# Redesigning a minibinder for prefoldin subunit 4

The target is prefoldin subunit 4 from Chloropicon: MPSAPNAPQVTKEDQDQINAFGRLNNHYHEIQGKIKAKKKYSEDLEDASNELMLADGDIVKYSYGFVFVHMSEDTAEEKLTAAQEEVDQDITALEGELQDIRKNMDGLKTTLYSKFGNTINLEEE

The starting minibinder is: SPELERAIRQVRQYIRQLKGARGRVNRRIARAGDRADVFIDVRDVINEKISQAERLLRELLAQ

Here is the predicted structure of the unmutated complex.
């Protein structure tokens, strides 16, 4: 059998790590986009809650039986509160995912650059 | 009577404010896509308040 070269060869494991870094980088940007969208949705929920509170004006002084539909209003307030809690939990979870992806990407960078130095370039943005 | 005219102005102002709020909620519905249901519930509440205020205005104008 011919002797292996003295210089390091790109193994299947090395190629798998390079490919994994690329997938993690794509996932990192996807998660950033999700966080941005969820933060905008959270702002819209807060604004809608404020609109509902402003619509609670008191016009009862000339009301001959003006009655709020409490069931409908209470339901809308409950749905807003539940949606606000859910989106806040979603954002927190996504931020944790982003942190984990960054950690894994940094680990792969350290491993691959230790082996290959400047012969590789891992694109992140 | 001055009191009635004041009440009419106040109810008209309230209706204008509700319609403004509805417009702002409608813009959120338009961009919410498949997550619009909670904003539609808010709009339904605002629409009911508009209907109630418009009934009151008709009663005041009939005085």
């Amino acid at each position: 059998m011919p002797s292996a070269p003295n210089a390091p060869q790109v193994t299947k494991e090395d190629q798998d790590q390079i490919n994994a870094f690329g997938r993690l980088n794509n996932h990192y940007h996807e998660i950033q986009g999700k966080i941005k969208a969820k933060k905008k949705y959270s702002e819209d929920l807060e604004d809608a809650s404020n609109e509902l509170m402003l619509a609670d004006g008191d016009i009862v002084k000339y009301s001959y039986g003006f009655v709020f539909v409490h069931m409908s209003e209470d339901t809308a307030e409950e749905k807003l509160t539940a949606a606000q809690e859910e989106v806040d939990q979603d954002i927190t979870a996504l931020e944790g995912e982003l942190q984990d992806i960054r950690k894994n990407m940094d680990g792969l960078k350290t491993t691959l650059y230790s082996k290959f130095g400047n012969t590789i370039n891992l694109e992140e943005e | 009577s001055p009191e009635l005219e004041r009440a009419i102005r106040q109810v008209r102002q309230y209706i204008r404010q509700l319609k403004g709020a509805r417009g702002r909620v409608n813009r959120r519905i338009a961009r919410a896509g498949d997550r619009a249901d909670v904003f539609i519930d808010v709009r339904d509440v605002i629409n009911e308040k508009i209907s109630q205020a418009e009934r009151l205005l008709r009663e005041l104008l009939a005085q």

All structures and outcomes here are computed predictions, and none has been tested experimentally.

1. Is the F39Y variant predicted to be the better binder here? No, it is predicted to be far worse. The binder's F39, on its second helix, nestles among the target's Y41, D44, L45 and A48. With tyrosine there, no reliable binding arrangement emerges. The only addition is a hydroxyl, so the site may lack either room for it or a hydrogen-bond partner to offset burying it. The starting design remains the template, the best design so far.

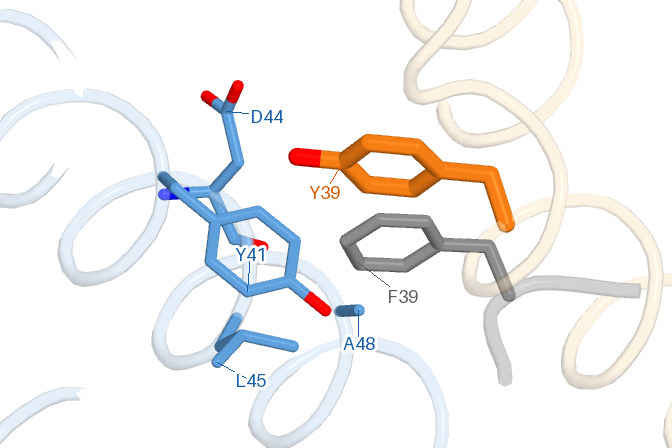
F39Y beside target Y41, D44, L45 and A48, with the old side chain in gray, the new one in orange and target residues in blue. Dashes in these pictures mark polar contacts in a single prediction; the discussion ignores those that don't recur across predictions.

2. What's R35A likely to do to binding? Likely enhance it. In the loop between the binder's helices, R35 touches the target's Y41 but also brings its positive charge close to the target's K38. Alanine keeps the Y41 contact and adds one with the target's D44. The binder shifts, bringing its second helix into new contacts while its Y14 loses hold of the target's G57. Relief of charge repulsion is a plausible reason for the gain. R35A joins the template.

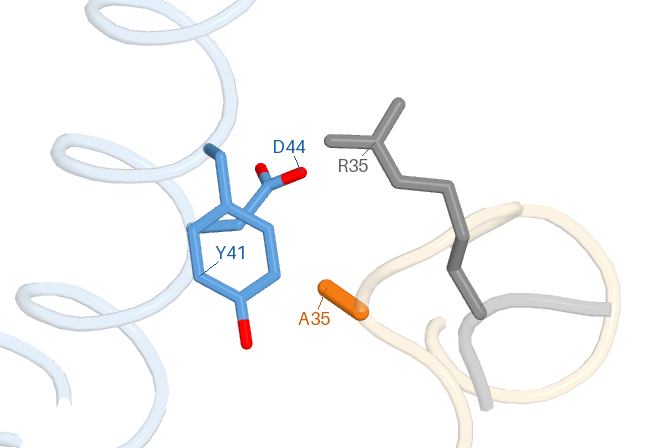
R35A with target Y41 and D44, the old binder superimposed on the new pose.

3. Tighter or looser binding after D41E? Neither, really, according to the prediction. The binder's D41, on the second helix, forms a salt bridge with the target's K79. Glutamate preserves it and uses its extra length to lie against K79 and neighboring A76. The charge pairing seems to be served by either acid, and the template keeps aspartate.

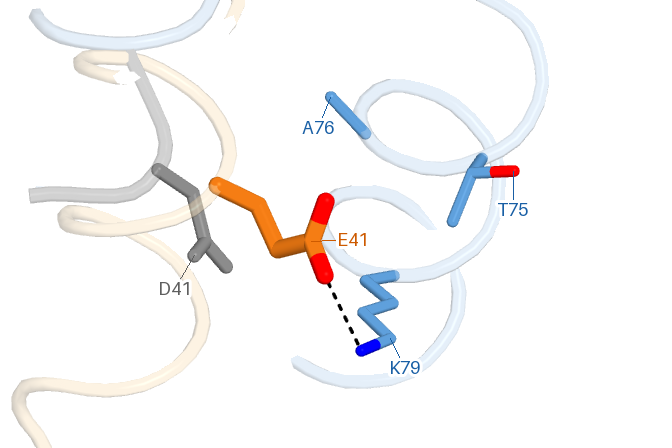
D41E near target T75, A76 and K79.

4. Would V42A likely compromise the binder's hold on the target? Yes, and the predicted loss is large. The binder's V42, on the second helix, rests against the target's A48, whereas alanine touches the target's L52. Nearby, the binder's A35, V38 and F39 lose their contacts with the target's D44, L45 and D47, respectively. Removing valine's methyl groups probably leaves this hydrophobic patch underfilled. Valine stays.

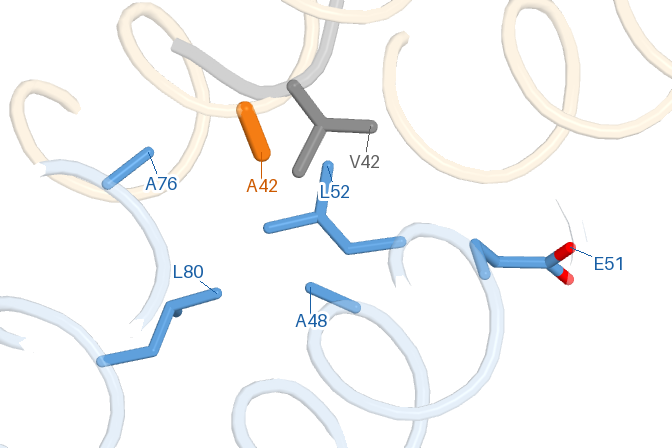
V42A among target A48, E51, L52, A76 and L80.

5. Would A7E strengthen the binder's grip? No, predicted binding stays roughly where it was. Early in the binder's first helix, A7 only grazes the target's F66. Glutamate reaches the target's Y62 but forms no salt bridge, and a touch this peripheral appears to be worth little. The template is unchanged.

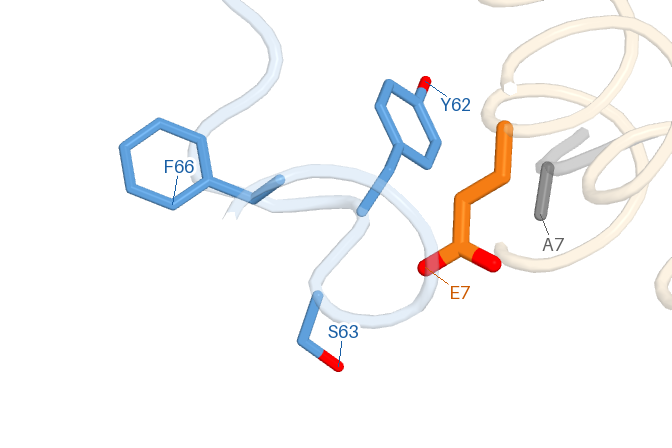
A7E near target Y62, S63 and F66.

6. Would ordering R28M give me a better binder than I have now? Yes, a better one is expected. R28, on the binder's first helix, makes salt bridges with the target's D44 and D47. Methionine gives these up, yet lies along both residues and reaches the target's A48. The binder shifts again, and its Y14 regains contact with the target's G57. Exposed salt bridges compete with water, so a flexible nonpolar chain that fits the surface may be worth more here. R28M enters the template.

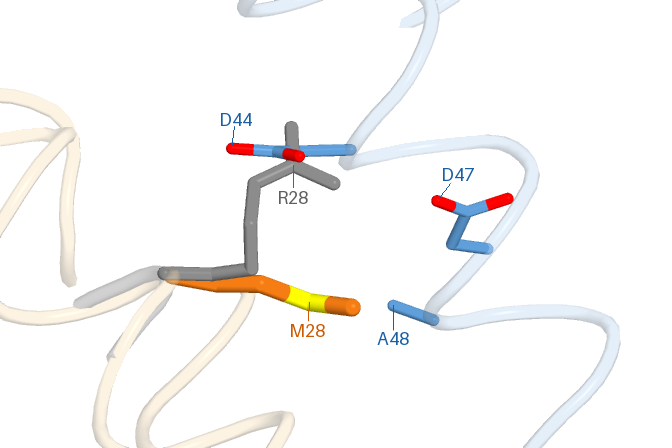
R28M with target D44, D47 and A48, the old binder superimposed on the new pose.

7. Is the V11T variant predicted to bind better? No, it is predicted to be comparable. V11, on the binder's first helix, just brushes the target's V60, and the similarly shaped threonine does the same. So faint a contact probably cares little whether it involves a methyl or a hydroxyl. The template keeps valine.

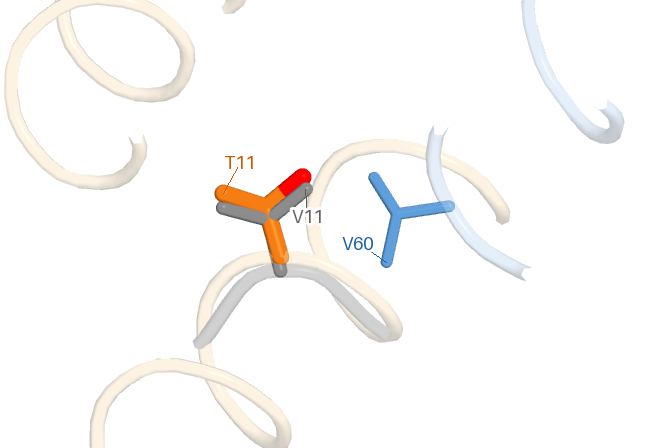
V11T beside target V60.

8. What's L56P likely to do to binding? Likely nothing. L56, late in the binder's second helix, leans on the target's F66, which proline hardly reaches. Elsewhere, the binder's K49 gains contact with the target's E73. Proline tends to disrupt helices, but this position may be too far from the main interface for that to register. It is not adopted.

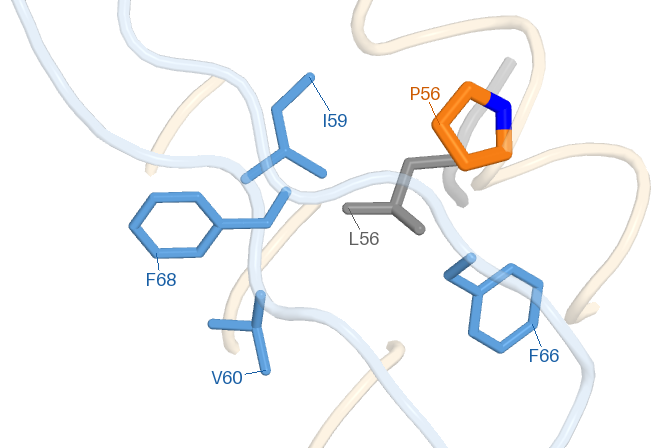
L56P near target I59, V60, F66 and F68.

9. Tighter or looser binding after L56F? Neither is predicted. Phenylalanine meets the target's F66 just as the binder's leucine does, with no new partners. Pairing aromatic rings brings no evident benefit at this edge, and the template keeps leucine.

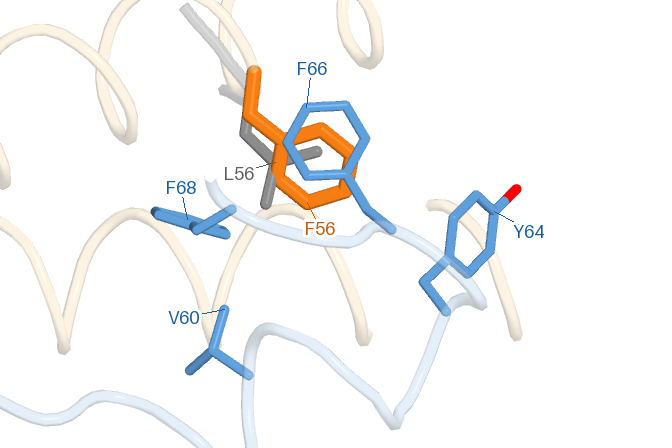
L56F near target V60, Y64, F66 and F68.

10. Would A21E + R24E + R31H + V42F likely compromise the binder's hold? Yes, severely: the prediction no longer settles on a dependable complex. In the template, the binder's A21 touches the target's E51, R24 forms a salt bridge with that same glutamate, and R31 forms one with the target's D44. The replacements put negative charges beside E51 and remove both arginines from the first helix. They also force a large ring into the spot where the binder's V42 now meets the target's L52 and L80. Repulsion and crowding are both plausible, but their effects cannot be separated. The set is discarded.

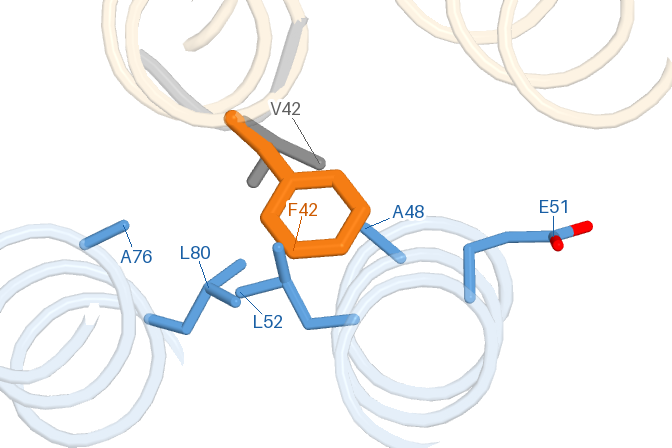
V42F among target A48, E51, L52, A76 and L80, the variant superimposed on the earlier design's pose.

11. Would Q10Y + Y14N + R31D + A35F strengthen the grip? No, the predicted grip is much weaker. The binder's Y14, on the first helix, hydrogen-bonds to the backbone of the target's A55 and G57 and lies against that stretch and the target's F68. Asparagine trades all this for contact with the target's I59. The binder's new D31 pairs with the target's K40, but faces a like charge in the target's D44, formerly its salt-bridge partner. At binder position 10, tyrosine reaches the target's Y62 where glutamine skimmed V60, and at 35, phenylalanine keeps alanine's contact with the target's Y41. Losing Y14 and reversing the charge at 31 are reasonable suspects, though neither is tested alone. The template stands.

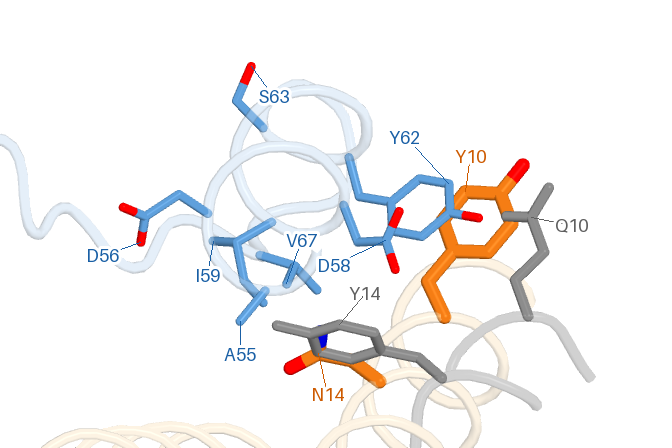
Y14N + Q10Y near target A55, D56, I59 and Y62.

12. Would ordering L60A get me a better binder? No, an equivalent one is expected. Near the binder's C-terminus, L60 touches the target's Y64, while alanine makes no lasting contact. The binder's Y14 also stops nestling against the target's G57. Neither loss appears costly, but with nothing gained the template keeps leucine.

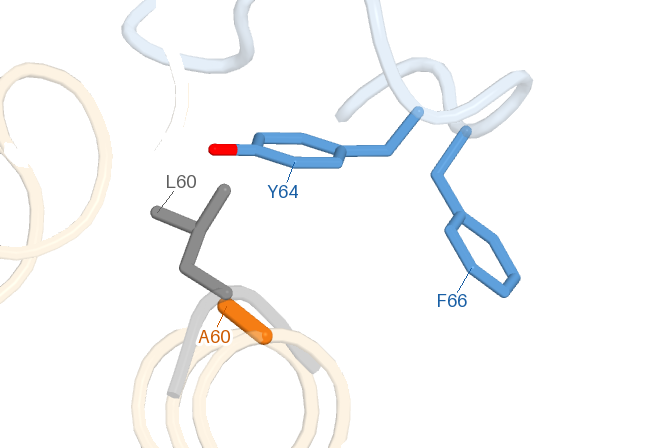
L60A near target Y64 and F66.

13. Is the A35Q + V38P + D41E + K49I variant predicted to be the better binder? Yes, it is predicted to be better. In the binder's loop, Q35 retains alanine's contact with the target's Y41 and adds a hydrogen bond to it through its own backbone. The binder's P38 keeps valine's partners, the target's K79 and L80, and also reaches L45 and A83. Proline suits the first turn of a helix, so it may steady the second helix while filling this nonpolar patch. The binder's E41 holds the K79 salt bridge and touches the target's A76, while I49 replaces lysine against the target's A55. The binder's D37 gains a salt bridge to K79 too. D41E alone was neutral in an earlier template, and the others are not isolated, so the credit belongs to the set. All four enter the template.

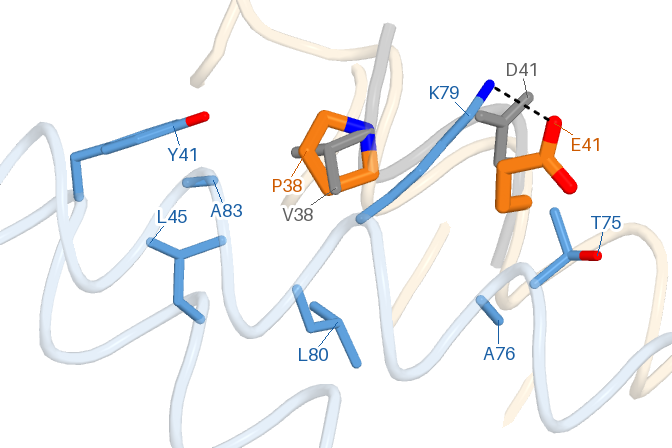
V38P + D41E with target L45, A76, K79, L80 and A83.

14. What's R55F likely to do to binding? Likely nothing. Neither arginine nor phenylalanine at this position on the binder's second helix keeps contact with the target, so the ring has no evident surface to cover. A hydrogen bond appears between the binder's E48 and the target's S72, without a clear benefit. Arginine stays.

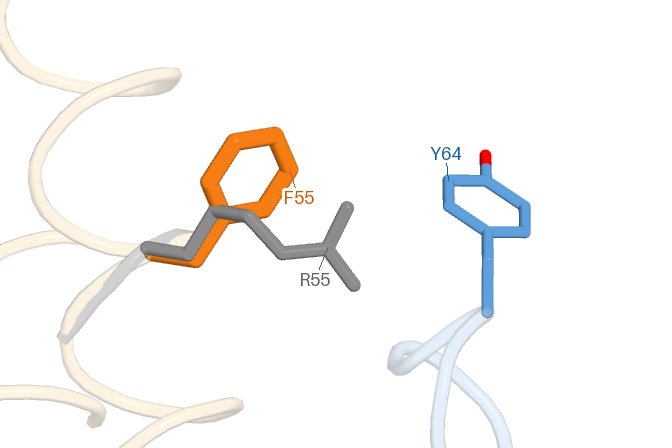
R55F with target Y64.

15. Tighter or looser binding after L56A? Neither, really, is the prediction. In the current template, the binder's L56 rests on the target's Y64, and alanine touches the target's F66 instead. Side-chain size again seems to matter little here, and the template is unchanged.

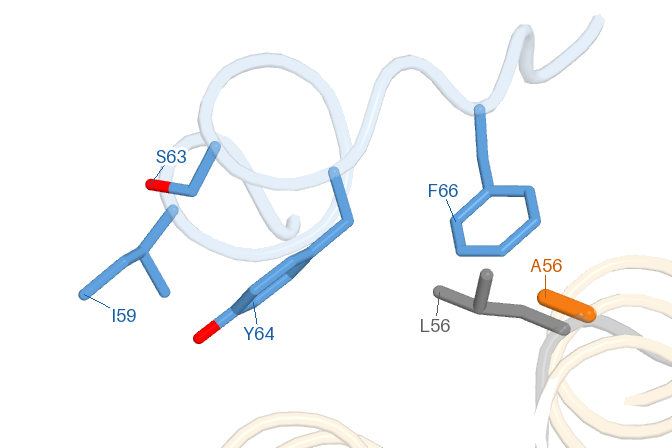
L56A near target I59, S63, Y64 and F66.

16. Would I49V likely compromise the binder's hold? Unlikely, as the predicted hold stays about the same. Valine preserves the binder's contact with the target's A55 and adds the target's V69. The binder's Y14 gains a hydrogen bond to the backbone of the target's L54 but loses contact with G57. Either branched nonpolar side chain appears adequate at 49, and isoleucine stays.

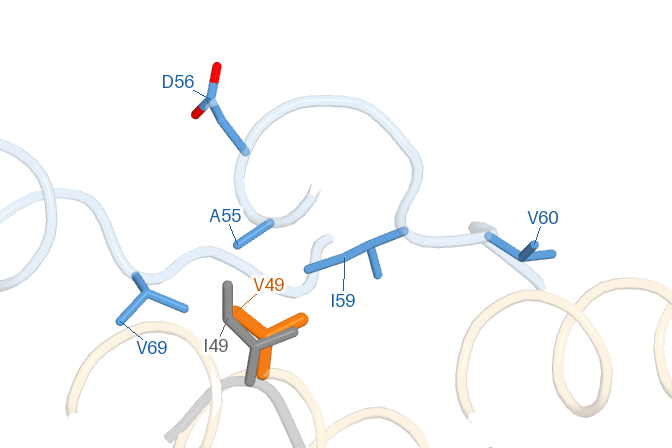
I49V near target A55, V60 and V69.

17. Would L56M strengthen the grip? No, predicted binding remains about level. Methionine spans the target's Y64 and F66, where the binder's leucine reaches only Y64. The binder's V11 also meets Y64, while its R24 lies less closely against the target's E51. Extra contact at this edge again fails to pay off, and the replacement is not kept.

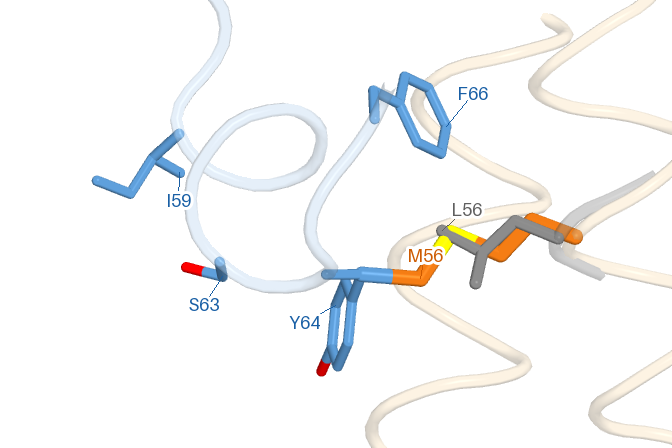
L56M near target I59, S63, Y64 and F66.

The best design overall is variant 13, which differs from the start by R28M + A35Q + V38P + D41E + K49I. It is predicted to bind far better than the starting design, with a confidently modelled interface. Its sequence is: SPELERAIRQVRQYIRQLKGARGRVNRMIARAGDQADPFIEVRDVINEIISQAERLLRELLAQ

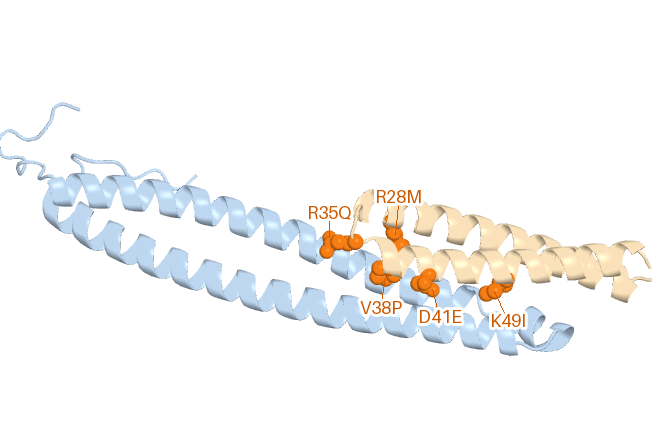
The final complex, with the target in pale blue, the binder in pale orange and side chains that differ from the start as orange spheres.

The predictions favor a closely fitted nonpolar center. That means phenylalanine at binder position 39 against the target's Y41, L45 and A48, valine at 42 against L52 and L80, and methionine at 28 reaching A48. They strongly disfavor adding a hydroxyl at 39 or shrinking 42 to alanine. In the loop, they favor an uncharged residue at 35 over arginine near the target's K38. Glutamine there succeeds as part of a set with proline at 38, glutamate at 41 and isoleucine at 49, where valine does about as well.

Around that center, the favored designs keep binder Y14 hydrogen-bonded to the target backbone at A55 and G57, arginines at 24 and 31 facing the target's E51 and D44, and an acid at 41 facing the target's K79. Removing Y14 or placing acids at 21, 24 or 31 looks risky, though that evidence comes only from combined replacements. The replacements tried at binder positions 7, 11, 55, 56 and 60 leave predicted binding about the same, so fit at the center appears to matter more than added contact at the edges.